Engineer: The target is a heavy-metal-associated domain-containing protein from Eubacteriales.

Target sequence: MHRVHYRIDGLINNHSKTHLKNALNKIQGVKMVNVDLERGSVEVGFDESTNATQIKNTITDTGFTILDG

Starting antibody Fv: VH: QVQLVQSGAEVKKPGASVKVSCKASGYTFTRSYIHWVRQAPGQGLEWMGTIFASSGKTNYAQKFQGRVSMTRDTSTSTVYMELSSLRYEDTAVYYCARITSELVIVGGRTVLEEKSYWGQGTLVTVSS VL: QSVLTQPASVSGSPGQSITISCTGTSSDIEIYDFISWYQQHPGKAPKLMIYEVSKRPSGVSSRFSGSKSGNTASLTISGLQAEDEADYYCFSFAGPNTLVFGGGTKLTVL

Computed backbone of the complex, before any changes:
Amino acid sequence: MHRVHYRIDGLINNHSKTHLKNALNKIQGVKMVNVDLERGSVEVGFDESTNATQIKNTITDTGFTILDG
Amino acid sequence: QVQLVQSGAEVKKPGASVKVSCKASGYTFTRSYIHWVRQAPGQGLEWMGTIFASSGKTNYAQKFQGRVSMTRDTSTSTVYMELSSLRYEDTAVYYCARITSELVIVGGRTVLEEKSYWGQGTLVTVSS
Amino acid sequence: QSVLTQPASVSGSPGQSITISCTGTSSDIEIYDFISWYQQHPGKAPKLMIYEVSKRPSGVSSRFSGSKSGNTASLTISGLQAEDEADYYCFSFAGPNTLVFGGGTKLTVL
């Protein structure tokens, strides 16, 4: 299982957390989505059905900005 | 102290537009979602939409799509809600609200809590 | 157009416990631990009482508690006091990118 970790601008409350988790959990192949609101970060576990590029595109398409990754 | 201070009451005719301002202070403005919520006389709370102050990205309730526009000005720490094609039923108090997670100390431990901060409300009256 | 249904009113006597329900027309309450509760006294802005189903911000009395079962969230107020007389609103997702308040419940303390 592959994992990526991103710092996210706009990941600052329960509304934004739930919005992002919903979007990422819809990706075929995403197996784990862990949000840390204290740090404003997300960790995503995924299999070969998807890739880091699709995950990053979903984050930005949902309205978030990736600060580092 | 976090404060949200809204512009004053407005009286408008049907078909006009209104633009309500919400000036923020006491926190980093760009790190906020500002929600707009209205309440007609004797009625419940109605969510209109939200804007993320950093990017300016918005999400609107479907009911207001096409009539509402939310913008922000980072240089003055101010968000705006504009409602066009006003009708009599748009008469309401319009609130801006900041809903955010903050670190607080509870019982000697640091925990992350959700907080809400509301403006004083702006009465918009639509009449002939 | 509310997708969150609350009773229009509830009442109780001082010292009693009361419960206010909030039922969604979608499964979002059941699936996600998100729902919030707001208290509003007349002429005042709403105050956050409960978030993430059951969590209380500091400064909110432990007499207020939240829970969910299936697609229904509940706000429970124990040891009812006169100052609890207010309107109460649940707040949750209405769709992927949108939020909604419940219709509101007027609590009367008799």

Analyst: All structures and binding effects here are computed, not measured.

Engineer: Numbering each chain sequentially, with H: for heavy, L: for light and no prefix for the target, what does H:L112E/L:F93Y do?

Analyst: It is expected to enhance affinity and becomes the template. In CDR-L3, L:Tyr93 keeps the phenylalanine's contact with His15, gives up Thr18, and gains a hydrogen bond to Asn13, which suits its hydroxyl. H:Glu112 touches Leu37 as the leucine did. The pose shifts, so L:Glu30 bonds to His19 and Asn22 while H:Tyr33 loses its bond to Gly10. Neither edit can be credited alone.

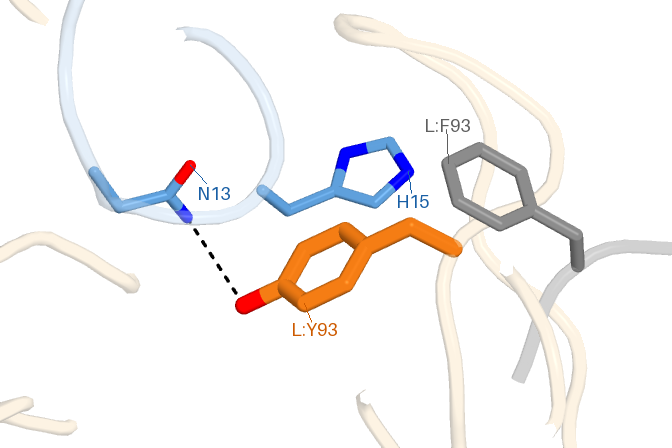
L:F93Y near Asn13 and His15, with the old binder laid onto the new pose, the old side chain gray, the new orange and target residues blue. Throughout, dashed lines are the polar contacts of just the one model drawn; the text goes by what most predictions agree on, which may be fewer bonds.

Engineer: What about H:F52H/H:I99D?

Analyst: This candidate is a poorer predicted binder. H:Phe52 in CDR-H2 rests against Asp9 and Gly10, and H:Ile99 in CDR-H3 grazes Ile12. With both made polar, no reliable pose emerges, perhaps because this patch prefers nonpolar cover.

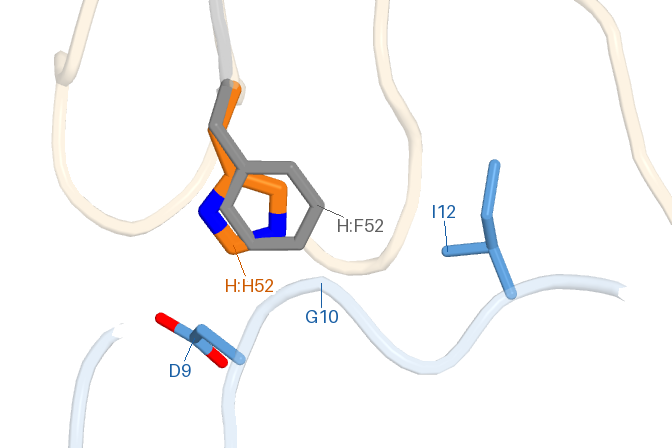
H:F52H laid onto the earlier pose, with Asp9, Gly10 and Ile12.

Engineer: And L:N97Q, in CDR-L3?

Analyst: It is predicted to be neutral, so the template stays. The asparagine only brushes Gly63, while the longer glutamine hydrogen-bonds to its backbone, to no evident benefit.

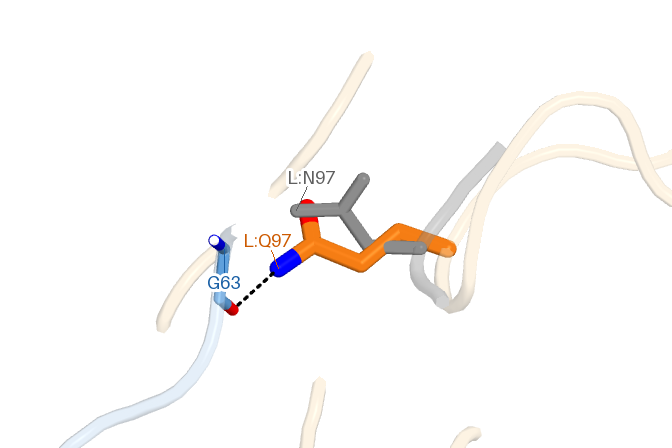
L:N97Q beside Gly63.

Engineer: How does H:Y33S/H:F52M fare?

Analyst: The modelled interface improves, and both edits carry forward. H:Tyr33 in CDR-H1 lies against Gly10 and Ile12, whereas serine just skims Ile12. H:Met52 preserves the contacts with Asp9 and Gly10. Nearby, H:Arg31 gains a bond to the Glu38 backbone and contact with Arg39, and H:Ser55 replaces H:Ser54 in bonding to Asp9. Removing the two rings may let these loops settle more closely.

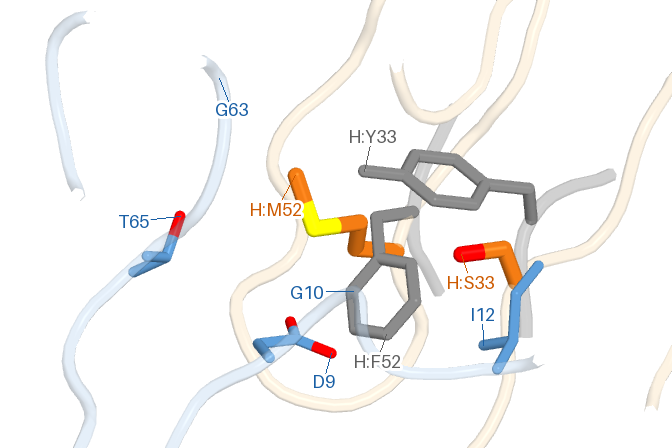
H:Y33S/H:F52M with Asp9, Gly10, Ile12, Gly63 and Thr65.

Engineer: What happens with H:M52N/L:P96D?

Analyst: A large predicted loss, with no trustworthy pose. H:Met52 covers Asp9 and Gly10, and L:Pro96 in CDR-L3 nestles against His19, Gly63 and Phe64. Both give way to small polar residues, and either change could be responsible.

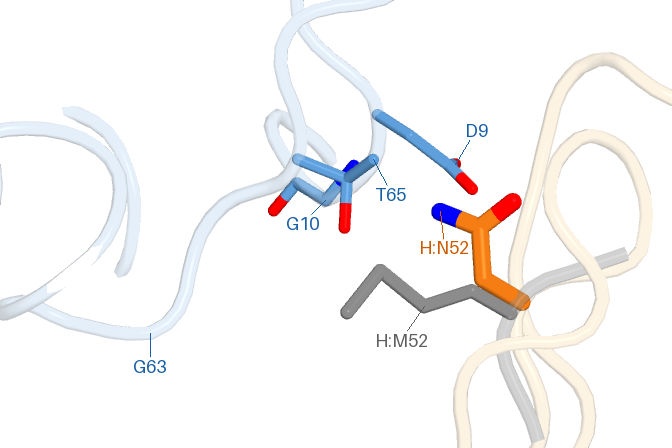
H:M52N laid onto the earlier pose, with Asp9, Gly10, Gly63 and Thr65.

Engineer: What does L:F34G do?

Analyst: It is expected to reduce affinity sharply. This CDR-L1 ring lies across the target's helix at Asn14, His15 and Thr18. Glycine has no side chain to fill that space, and the model cannot place the antibody with confidence, which suggests the ring is an anchor.

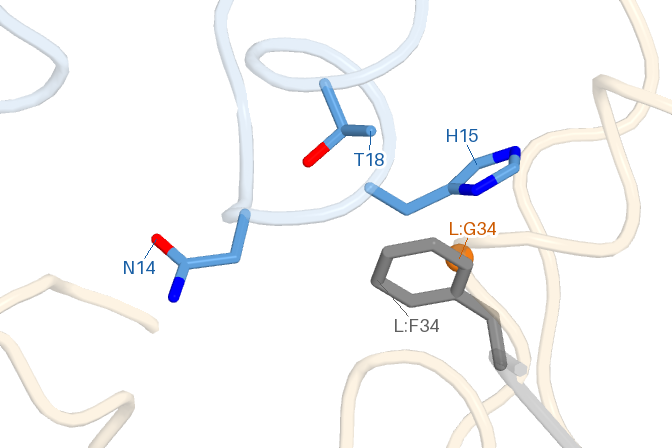
L:F34G with Asn14, His15 and Thr18.

Engineer: And H:L103R, in CDR-H3?

Analyst: Predicted affinity is essentially unchanged, so the template keeps leucine. That leucine touches Glu38, but the arginine finds no lasting partner despite its complementary charge. H:Ser55 also loses contact with Thr65.

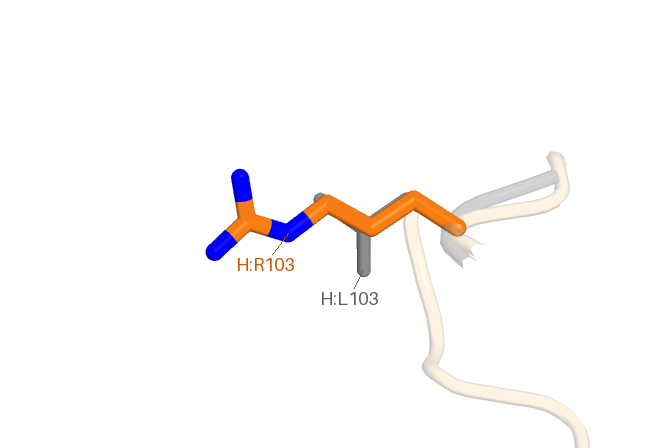
H:L103R, with the old binder laid onto the new pose and no target residue close enough to draw.

Engineer: What about H:S54A/H:L103R?

Analyst: The pair is predicted to be beneficial and becomes the template. H:Ser54 in CDR-H2 only grazes Asp9 and Leu67, while alanine sits against both and bonds to Asp9 through its backbone. H:Arg103 now forms a salt bridge with Glu38, and L:Asn97 bonds to the Gly10 backbone. Since arginine alone makes no difference, the alanine seems to matter, either directly or by helping the bridge form.

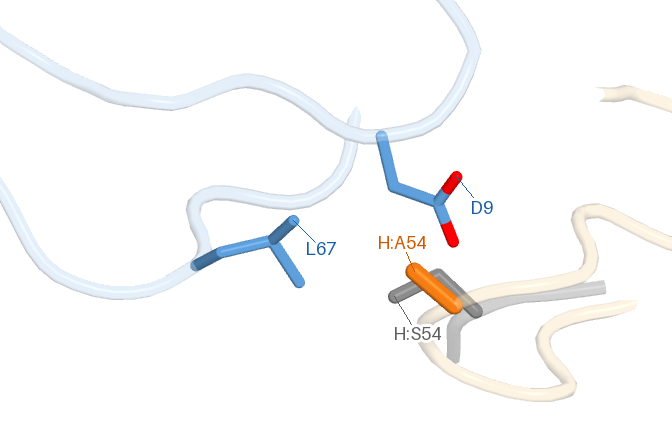
H:S54A with Asp9 and Leu67.

Engineer: How does H:T30D compare?

Analyst: The modelled interface deteriorates. The CDR-H1 threonine lightly touches Asp9, and aspartate holds no consistent contact. Repulsion between the two carboxylates is a plausible cause.

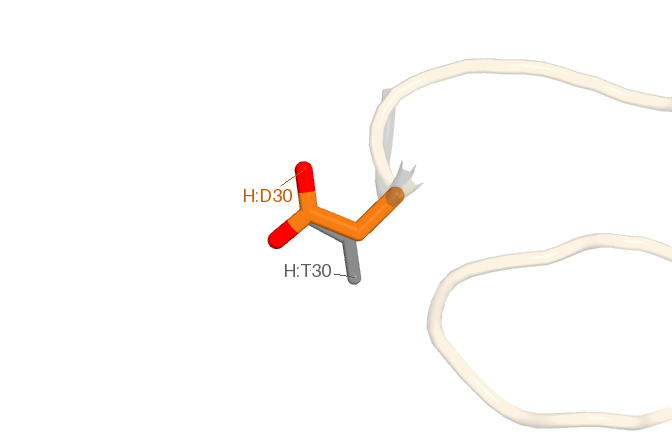
H:T30D, with no target residue close enough to draw.

Engineer: And H:A54G?

Analyst: This is a much poorer predicted binder. Glycine retains the backbone bond to Asp9 but loses the close fit against Asp9 and Leu67. The methyl group appears important, and glycine may also loosen the loop.

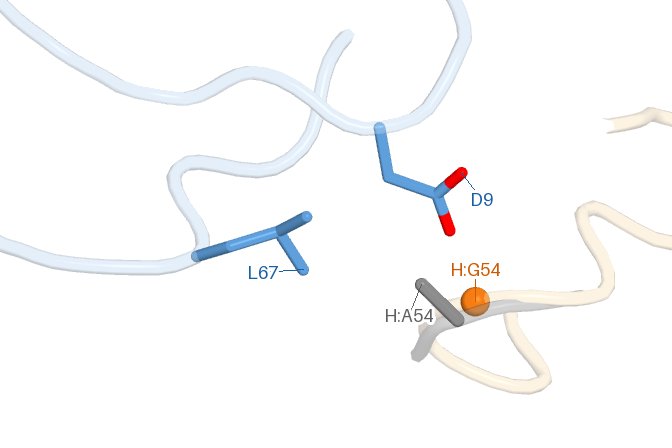
H:A54G with Asp9 and Leu67.

Engineer: What comes of H:S55L/L:F34T?

Analyst: It is predicted to be strongly deleterious. H:Ser55 bonds to Asp9 through both backbone and hydroxyl and touches Thr65, while leucine, lacking a hydroxyl, keeps none of this. In a different pose, L:Thr34 still meets His15 and Thr18, bonds to His15 through its backbone, and trades Asn14 for His19. The blame cannot be divided between the edits.

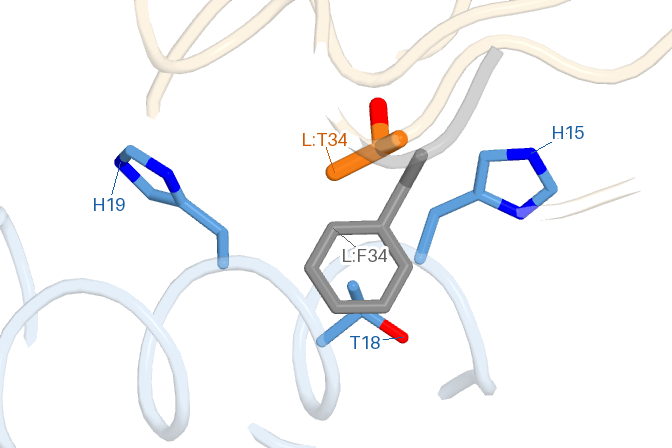
L:F34T with His15, Thr18 and His19, the old binder laid onto the new pose.

Engineer: What about L:I31L, in CDR-L1?

Analyst: A predicted gain, and the new template. Neither isoleucine nor leucine stays in touch with the target, so the contacts do not explain it.

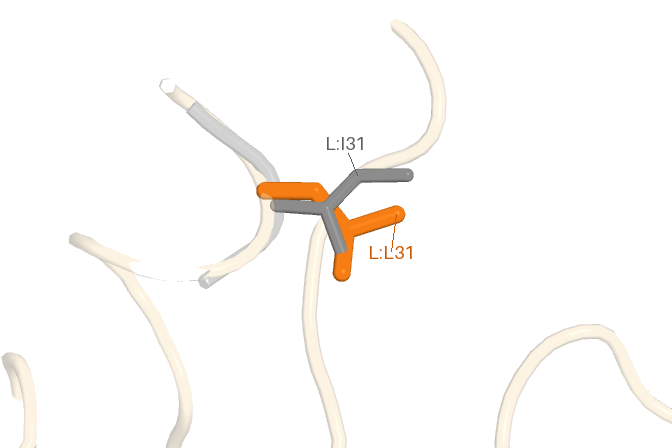
L:I31L, with no target residue close enough to draw.

Engineer: How does H:S33P/H:K57E do?

Analyst: The modelled interface deteriorates badly, leaving no dependable pose. H:Ser33 skims Gly10 and Ile12, and H:Lys57 in CDR-H2 skims Thr65, so little direct contact is at stake. Proline might distort the backbone, or the charge reversal might be unwelcome near Asp9.

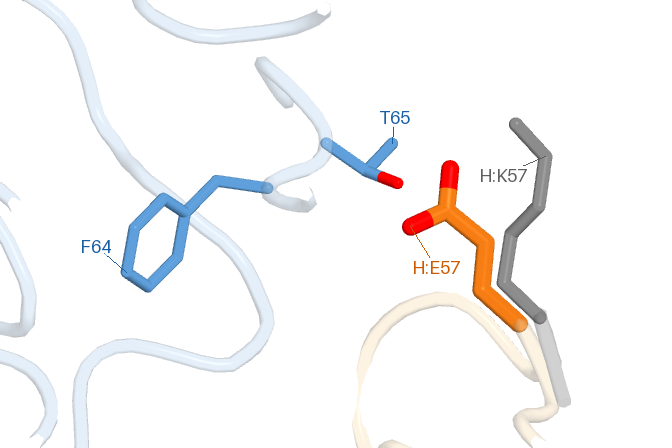
H:K57E laid onto the earlier pose, with Phe64 and Thr65.

Engineer: And H:S55Y/H:R103H?

Analyst: The pair is expected to reduce affinity. The pose changes, and bulky H:Tyr55 abandons Asp9 and Thr65 to lie against Glu38 and Arg39, hydrogen-bonding to the latter. H:His103, shorter than arginine and mostly uncharged, loses the Glu38 salt bridge. The new contacts apparently do not make up for the old.

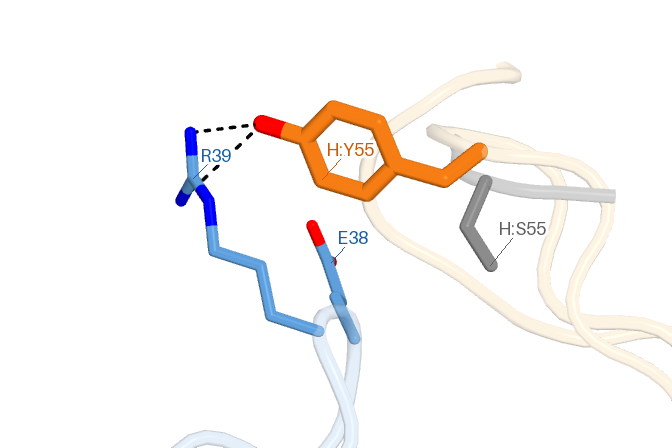
H:S55Y with Glu38 and Arg39, the old binder laid onto the new pose.

Engineer: What does H:I105Y/L:I29A do?

Analyst: It is predicted to be neutral, and the template stands. These CDR-H3 and CDR-L1 positions make no persistent contact with the target before or after.

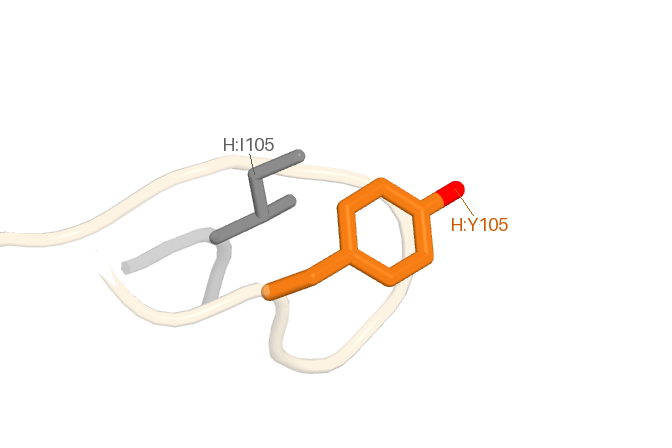
H:I105Y, with no target residue close enough to draw.

Engineer: What about H:M52I/L:Y93F?

Analyst: A large predicted loss. Branched H:Ile52 only grazes Asp9 and Gly10, where methionine fits closely. L:Phe93 keeps His15 but has no hydroxyl for Asn13. H:Ala54 also loses its hold on Asp9, and H:Arg31 its contact with Arg39. Either edit could drive this.

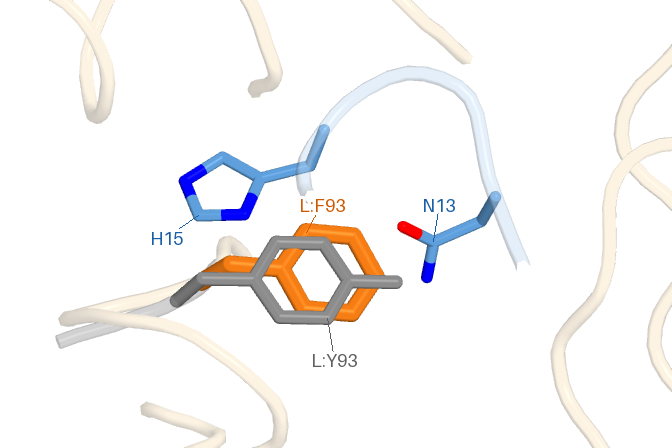
L:Y93F with Asn13 and His15.

Engineer: Which design is best overall?

Analyst: The template carrying H:Y33S/H:F52M/H:S54A/H:L103R/H:L112E/L:I31L/L:F93Y. It is a far better predicted binder than the start, with a confidently modelled interface.

Final sequence: VH: QVQLVQSGAEVKKPGASVKVSCKASGYTFTRSSIHWVRQAPGQGLEWMGTIMAASGKTNYAQKFQGRVSMTRDTSTSTVYMELSSLRYEDTAVYYCARITSERVIVGGRTVEEEKSYWGQGTLVTVSS VL: QSVLTQPASVSGSPGQSITISCTGTSSDIELYDFISWYQQHPGKAPKLMIYEVSKRPSGVSSRFSGSKSGNTASLTISGLQAEDEADYYCFSYAGPNTLVFGGGTKLTVL

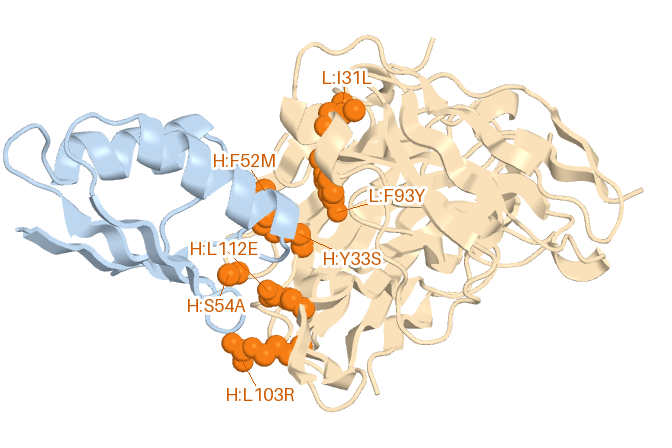
The final complex, with the target pale blue, the binder pale orange and side chains that differ from the start as orange spheres.

Engineer: So what does this target want from a binder?

Analyst: The predictions favor a close fit around Asp9 and Gly10: flexible, nonpolar H:Met52, the small methyl of H:Ala54 against Leu67, and the hydroxyl of H:Ser55. At the helix, they favor aromatic L:Phe34, with L:Tyr93 bonding to Asn13, L:Glu30 to His19 and Asn22, and L:Pro96 against Phe64. Positive H:Arg31 and H:Arg103 engage the Glu38 loop, while H:Ile99 through H:Ser101 hold Ile12 to Asn14 with bonds involving backbone atoms.

The clearest things to avoid are glycine at H:54 or L:34 and aspartate at H:30. Polar or branched residues at H:52 and larger ones at H:55 also look unfavorable, though that evidence comes only from paired edits.